# Reading an antibody interface, edit by edit

The target is a small hydrophilic protein from an unclassified Streptomyces.

Target sequence: MTMGDEAAQQRKESEQRLLKAEHEVLGRENDLKDALRGDDPEAITRFRERLGEARRGLRNARGALER

Starting antibody Fv, heavy-chain and light-chain variable domains: VH: EVQLQQSGAELVKPGASVKLSCKASGYTFTNHTMHWVKQRPGQGLEWIGLILPAFDDAYYNEKFKTRATLTVDKSSSTAYMQLSSLTSEDSAVYYCARPTLILILAVFDVWGTGTTVTVSS VL: QIVLTQSPALMAASPGEKVTITCSVSSSVDTGTLHWYQQKSETSPKPWIYGTSNLASGVPIRFSGSGSGTSYSLTISSLEAEDAATYYCQQAELGSSTFGGGTKLEIK

The two are predicted to dock like this:
Amino acid sequence: MTMGDEAAQQRKESEQRLLKAEHEVLGRENDLKDALRGDDPEAITRFRERLGEARRGLRNARGALER
Amino acid sequence: EVQLQQSGAELVKPGASVKLSCKASGYTFTNHTMHWVKQRPGQGLEWIGLILPAFDDAYYNEKFKTRATLTVDKSSSTAYMQLSSLTSEDSAVYYCARPTLILILAVFDVWGTGTTVTVSS
Amino acid sequence: QIVLTQSPALMAASPGEKVTITCSVSSSVDTGTLHWYQQKSETSPKPWIYGTSNLASGVPIRFSGSGSGTSYSLTISSLEAEDAATYYCQQAELGSSTFGGGTKLEIK
């Protein structure tokens, strides 16, 4: 295992964490769309909060990959 | 070299379904999303949706949500799009495309070869 | 929701001329989400300019991109015959992507 191989492995792991964070955001965006379509105020509020959390997670995963 | 090889042209009748394939090579299939884009002759590009192969989970443009189905076969690194209830409006070239991992960009850095679908009675 | 309007839809210019193609976006967007593609006859689109102003690999330096907010442009400083193509702008976010209608650029 070289220093180059270790860096490549770390990048792959960061890419996988990013993809997972993207998946979370996409799921929460879908949940919010469904709640809006159903005009359910409690669900709308809940999924807005969850979407905010997912977006923060995505920003963190992007920052880790960019470093 | 990263490549997306798409299936051959399709000639189909109105009301039928079609399933298009996109075989990926040269990269880790499960580390990227895969997108599908429609292009009608003389018209622009229209985004259909995306799938995350790692999770086998798909997300759609509302315009296509009721008729398009995106799937993958991870063992063959192949993405599929099925489009049902075809009309003449569906006659187009369909592309698969992979975005970059440079994240806020979401630019499609690799495009498939395209599959022409012709819907005629 | 977001609408991208490209102008002009069709244009012709002579070799050596400066060409500017515009992309209007219906609401303000982050410059990092605005991209351009070149598509030649019978081929797939190619990434051309990403994040408003960054040239994709292999793109000649006579191309440049600029803009912010709702107004973006692609410029060719001195047109060459090989630049005949259709250019598309794209606004891309996670889970949503919209393209402009395209600008077909022909050589006189």

Residues are numbered sequentially along each chain, not by an antibody scheme. Every structure and change in binding described here is predicted, not measured.

The site is helical, with target L19, H23 and L26 lying among charged residues such as E15, E22 and K33. In the starting design, heavy-chain L50, L52, F55 and Y59 of the CDR-H2 loop cover the stretch from target L19 to N30. Heavy-chain D57 hydrogen-bonds to target H23, and heavy-chain N31 to target E15. In CDR-H3, heavy-chain L101 and I104 meet target E15 and R62, respectively, while light-chain L94 rests against target E22, V25 and L26.

Each new design is made from the best design so far and compared with it.

## The loops around target L19 and L26

Q: Is heavy-chain T33D predicted to bind better, worse or the same as the starting design?

A: Far worse. This CDR-H1 threonine grazes target L19 and E22, and with aspartate there the antibody cannot be placed reliably. A negative charge is probably unwelcome between a leucine and a glutamate. The edit is dropped.

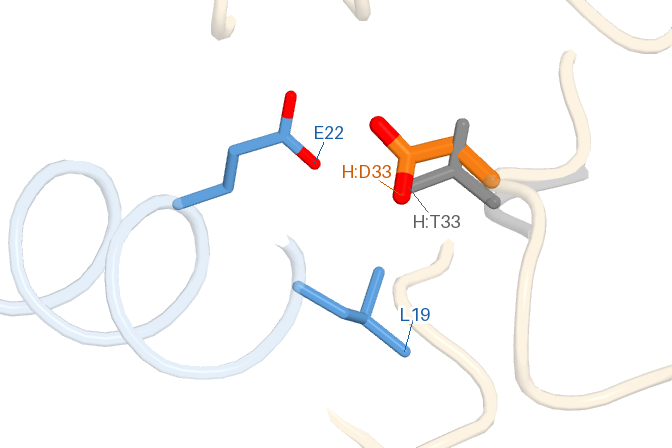
Heavy-chain T33D, overlaid on the earlier pose near target L19 and E22, with the old side chain gray, the new one orange and target residues blue. Dashes in these pictures mark polar contacts in a single prediction; only those that persist from model to model count as bonds in the text.

Q: Is predicted binding impaired by heavy-chain Y59S with light-chain G95M?

A: Yes, it is impaired. Heavy-chain S59 trades the tyrosine's packing against target L26 and N30 for a hydrogen bond to target K33. In CDR-L3, light-chain M95 reaches target E22, V25 and E29, where glycine only skims target L26. Other contacts come and go, with heavy-chain L50 leaving target L26. Losing the ring may outweigh the gains, but either edit could be responsible, and neither stays.

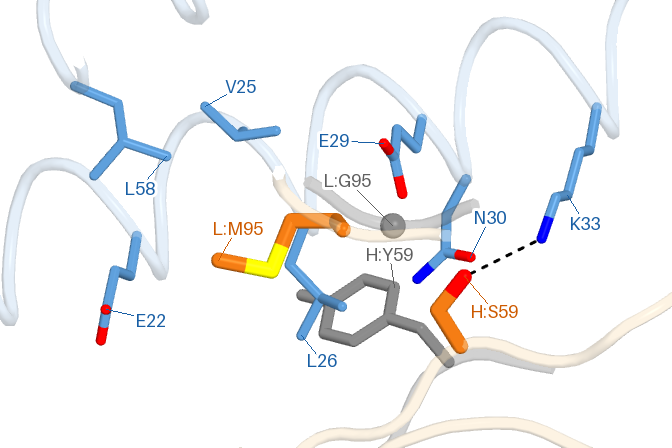
Heavy-chain Y59S and light-chain G95M near target E22, V25, L26, E29, N30 and K33, with the old binder overlaid on the new pose.

Q: Is heavy-chain T28E with heavy-chain L52K expected to weaken or strengthen the antibody's grip?

A: To weaken it greatly. Beforehand, heavy-chain T28 in CDR-H1 brushes target K12, and heavy-chain L52 lies against target L19, H23 and L26. Afterward, no dependable pose emerges. Burying lysine's charge on that largely nonpolar patch is a plausible cause, though the edits are not separated. Both are discarded.

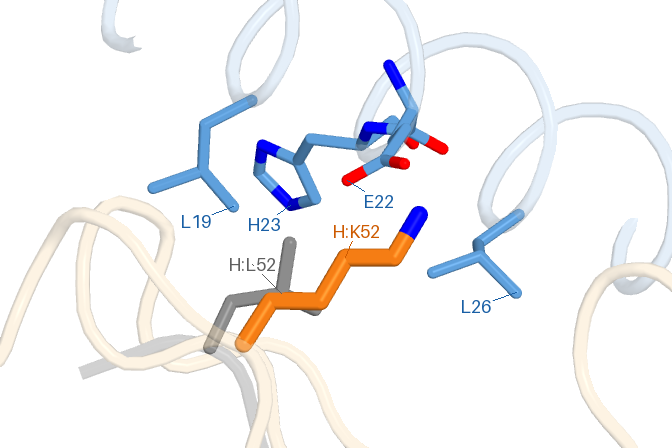
Heavy-chain L52K, overlaid on the earlier pose beside target L19, E22, H23 and L26.

Q: Does heavy-chain T30W weaken or strengthen modelled binding?

A: Neither; it is about steady. Threonine and tryptophan both make only glancing contact with target L19, so the added bulk in CDR-H1 apparently finds little to cover. The starting design remains the best design so far.

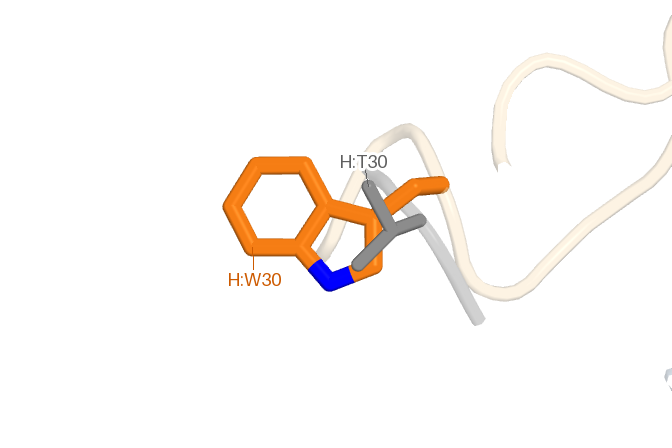
Heavy-chain T30W, with no target residue near enough to draw.

Q: Is heavy-chain L52F predicted to be better, worse or the same for binding?

A: Better. Phenylalanine keeps leucine's contacts with target L19, H23 and L26 and also reaches target E22. Its broad, uncharged ring likely covers this face of the helix more fully. This becomes the best design so far.

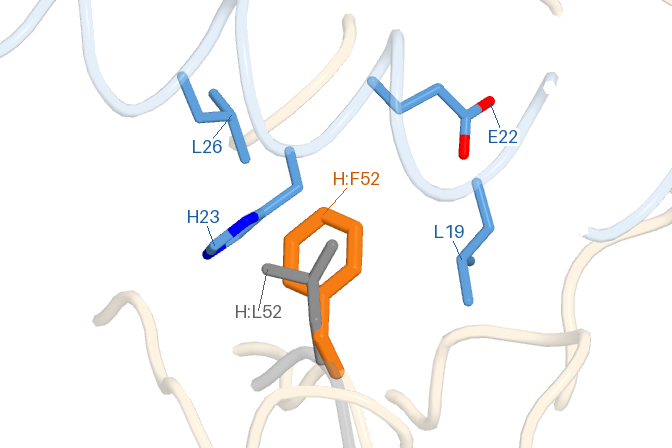
Heavy-chain L52F among target L19, E22, H23 and L26.

## Across the heavy-chain loops

Q: Is computed binding impaired by heavy-chain L103M?

A: No, it is essentially preserved. In the best design so far, this CDR-H3 leucine leans on target E66, while the more flexible methionine finds no consistent partner. That contact seems to contribute little. Leucine stays.

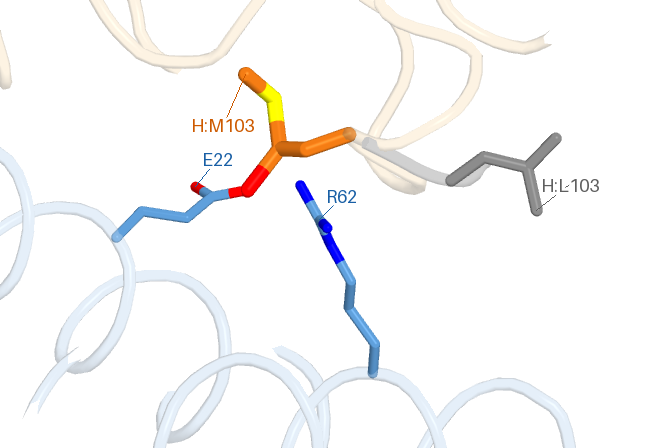
Heavy-chain L103M near target E22 and R62, with the old binder overlaid on the new pose.

Q: Does heavy-chain F55Y loosen or tighten the predicted grip?

A: Neither; it is essentially unchanged. Both rings sit against target L19, K20 and H23, suggesting that tyrosine's hydroxyl adds little. Heavy-chain L103 picks up contact with target E22, to no evident benefit. The edit is not kept.

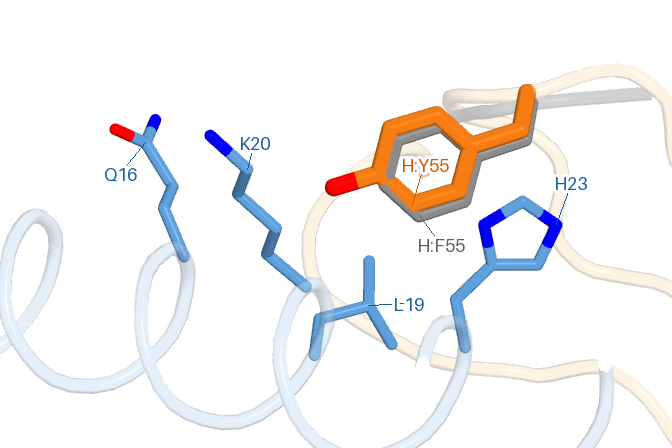
Heavy-chain F55Y beside target Q16, L19, K20 and H23.

Q: Does heavy-chain D57L with heavy-chain L103F weaken or strengthen predicted binding?

A: It weakens it severely. Heavy-chain D57 touches and hydrogen-bonds to target H23, and heavy-chain L103 meets target E66, but the edited antibody has no trustworthy pose. Leucine cannot make that hydrogen bond, and phenylalanine might crowd CDR-H3. Either could matter, and both are dropped.

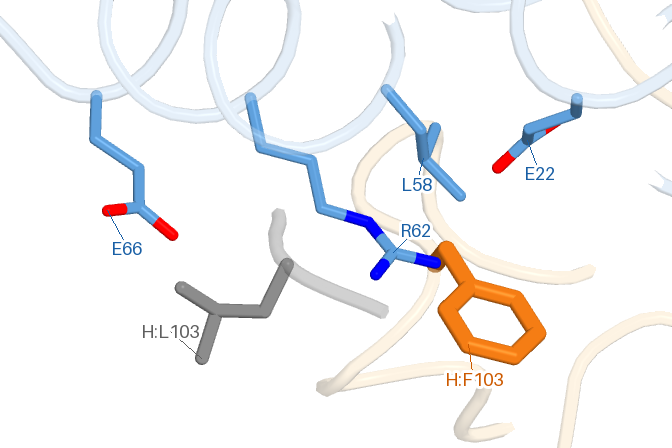
Heavy-chain L103F, overlaid on the earlier pose near target E22, L58, R62 and E66.

Q: Is heavy-chain N31S with heavy-chain F52L expected to bind better, worse or the same?

A: About the same. Serine gives up asparagine's hydrogen bonds to target E15 and the backbone of target K12, and just grazes target L19. Restoring heavy-chain L52 loses the contact with target E22. The contacts do not explain why these losses are tolerated, given the earlier gain from phenylalanine. Heavy-chain N31 and F52 remain.

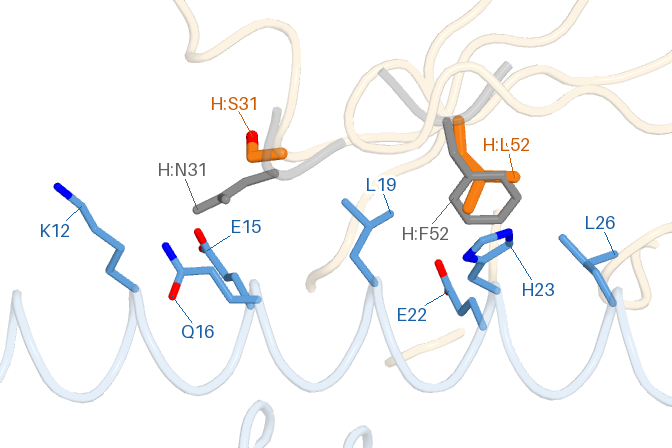
Heavy-chain F52L and N31S with target K12, E15, Q16, L19, E22, H23 and L26.

Q: Is modelled binding impaired by heavy-chain H32N with heavy-chain A106K?

A: Not at all; it is enhanced. In CDR-H1, heavy-chain position 32 only brushes target L19 before and after. In CDR-H3, lysine forms a salt bridge with target E22 where alanine has no lasting contact. Heavy-chain N31 also gains packing and a hydrogen bond with target Q16.

Pairing opposite charges is an appealing explanation, but neither edit is tested alone, so the credit belongs to the pair. Both join the best design so far.

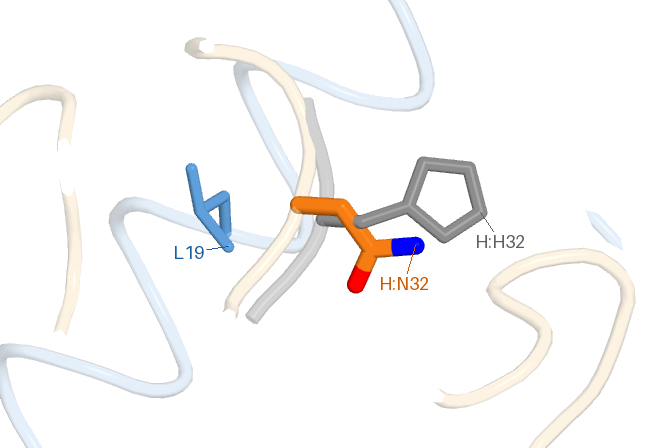
Heavy-chain H32N next to target L19.

Q: Does heavy-chain I102L weaken or strengthen the computed grip?

A: Neither; it hardly changes. Both isomers sit at the fringe of target R11, so moving a branch on this CDR-H3 side chain seems to matter little. Isoleucine stays.

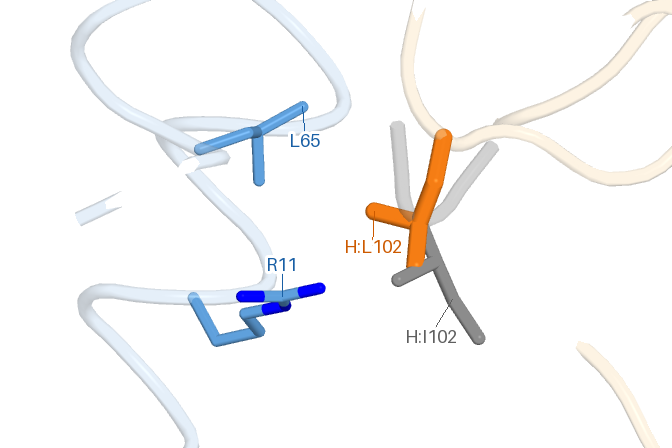
Heavy-chain I102L near target R11 and L65.

## CDR-L3 and CDR-H2 along the helix

Q: Does light-chain G95T weaken or strengthen predicted binding?

A: It weakens it sharply. Threonine settles against target L26, which glycine only skims, so the contacts alone do not explain the loss. The loop may need glycine's small size or backbone freedom, which would also fit the earlier design containing light-chain G95M. Glycine stays.

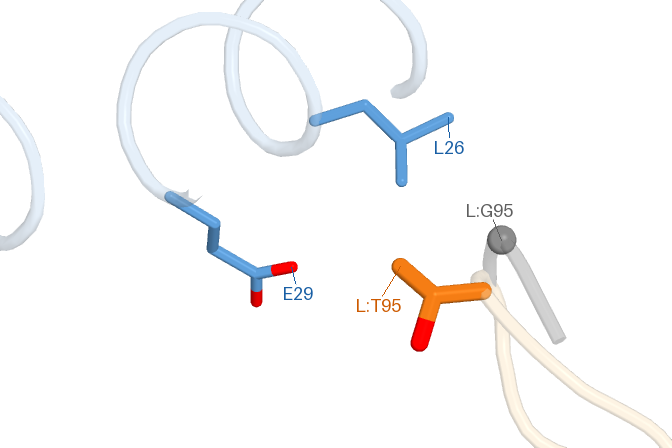
Light-chain G95T beside target L26 and E29.

Q: Is heavy-chain F52D predicted to bind better, worse or the same as the best design so far?

A: Far worse. The ring spanning target L19, E22, H23 and L26 is gone, and no convincing pose remains. Aspartate probably covers the leucines poorly and repels target E22. Together with the design containing heavy-chain L52K, this suggests that the position suits neither charge. Phenylalanine is retained.

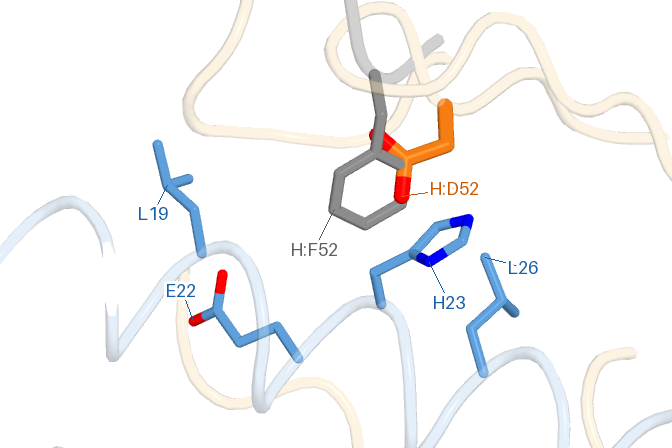
Heavy-chain F52D among target L19, E22, H23 and L26.

Q: Is computed binding impaired by heavy-chain D57Y?

A: No, it is enhanced. Aspartate engages only target H23. Tyrosine gives up that hydrogen bond but lies across target H23, L26 and G27 and hydrogen-bonds to target N30. Glycine has no side chain, so target G27 plausibly leaves room for a ring to lie close to the helix.

Nearby, heavy-chain L50 gains contact with target L26, and heavy-chain Y59 hydrogen-bonds to target E29 and K33, although heavy-chain N31 loses its hold on target Q16. The edit is carried forward.

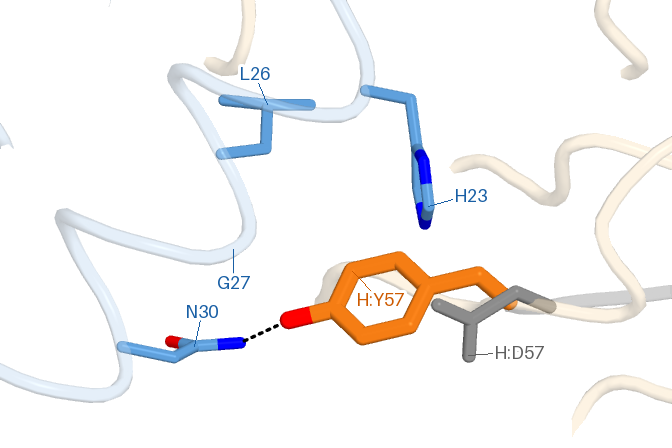
Heavy-chain D57Y with target H23, L26, G27 and N30.

## The rim and centre of the heavy-chain surface

Q: Does heavy-chain N31S loosen or tighten the modelled grip?

A: Neither; it is much the same. In the best design so far, this asparagine only skirts target K12, Q16 and L19, and serine still grazes target L19. There appears to be little to lose. The edit is not adopted.

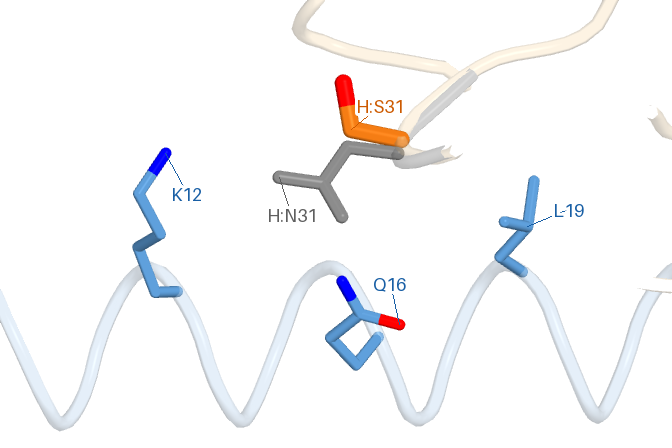
Heavy-chain N31S near target K12, Q16 and L19.

Q: Does heavy-chain Y57N weaken or strengthen predicted binding?

A: It weakens it. Asparagine hydrogen-bonds to target H23, as aspartate does, but loses the ring's packing and the bond to target N30. Heavy-chain L50 and Y59 also lose their recent gains, while heavy-chain N31 recovers hydrogen bonds to target Q16 and the target K12 backbone. A short polar side chain seems unable to match tyrosine's reach, so tyrosine stays.

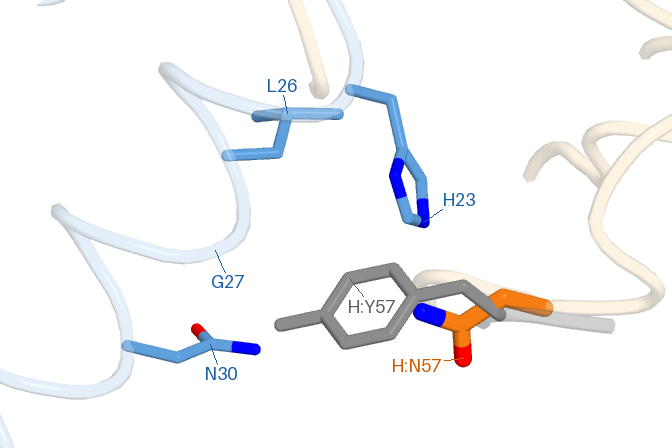
Heavy-chain Y57N with target H23, L26, G27 and N30.

Q: Is heavy-chain L101F expected to bind better, worse or the same?

A: About the same. This CDR-H3 leucine now makes only faint contact with target E15, L18 and L65, and phenylalanine merely brushes target E15. The ring apparently finds no snug surface. Leucine is retained.

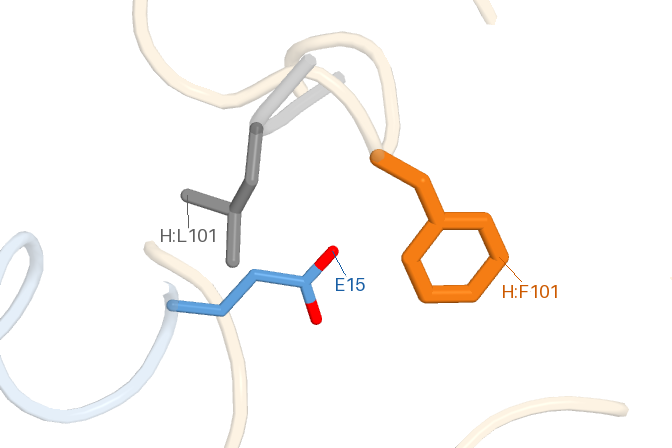
Heavy-chain L101F beside target E15.

Q: Is predicted binding impaired by heavy-chain F55Y, now that heavy-chain Y57 is nearby?

A: No, it is about as strong. Either ring again covers target L19, K20 and H23, and the hydroxyl brings no apparent advantage. Phenylalanine stays.

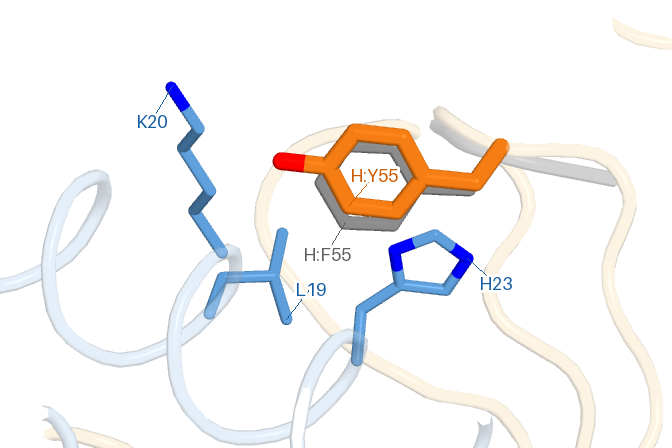
Heavy-chain F55Y against target L19, K20 and H23.

## The whole interface

The best design overall carries heavy-chain H32N, L52F, D57Y and A106K, with the light chain unchanged. It is predicted to bind far better than the start, and its interface is modelled with confidence.

Final sequence: VH: EVQLQQSGAELVKPGASVKLSCKASGYTFTNNTMHWVKQRPGQGLEWIGLIFPAFDYAYYNEKFKTRATLTVDKSSSTAYMQLSSLTSEDSAVYYCARPTLILILKVFDVWGTGTTVTVSS VL: QIVLTQSPALMAASPGEKVTITCSVSSSVDTGTLHWYQQKSETSPKPWIYGTSNLASGVPIRFSGSGSGTSYSLTISSLEAEDAATYYCQQAELGSSTFGGGTKLEIK

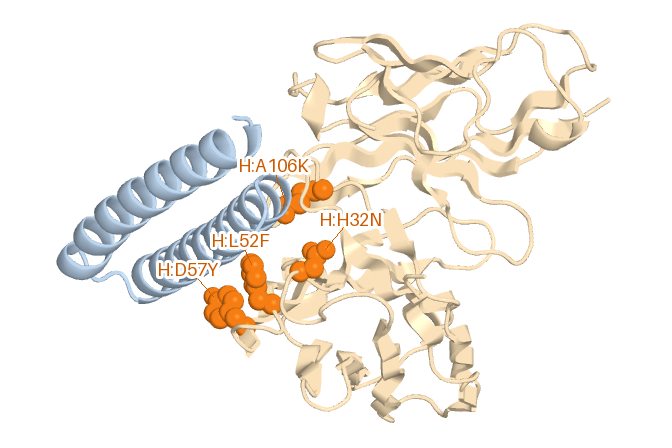
The final complex, with the target pale blue, the binder pale orange and side chains that differ from the start as orange spheres.

## What this target wants from a binder

The predictions favor an aromatic CDR-H2 surface over target L19, H23 and L26. Phenylalanine is preferred at heavy-chain position 52, although leucine does about as well when paired with heavy-chain N31S. Heavy-chain position 57 favors tyrosine, which both packs and reaches target N30, while heavy-chain position 55 accepts phenylalanine or tyrosine. Heavy-chain L50 and Y59 and light-chain L94 complete the packing around target L26, though none is edited alone.

Around that core, the favored design pairs charges: heavy-chain K106, introduced together with heavy-chain N32, meets target E22, and heavy-chain framework E62 meets target K33. Heavy-chain I104 adds packing against target L18 and R62. The single edits tried at heavy-chain positions 30, 31 and 101 to 103 make little predicted difference.

The predictions argue against charge at heavy-chain position 52, aspartate at heavy-chain position 33, a short polar residue at heavy-chain position 57, heavy-chain D57L combined with L103F, and replacing light-chain G95. Even on this hydrophilic target, they favor covering the exposed leucines with rings and placing charges where an opposite charge is within reach.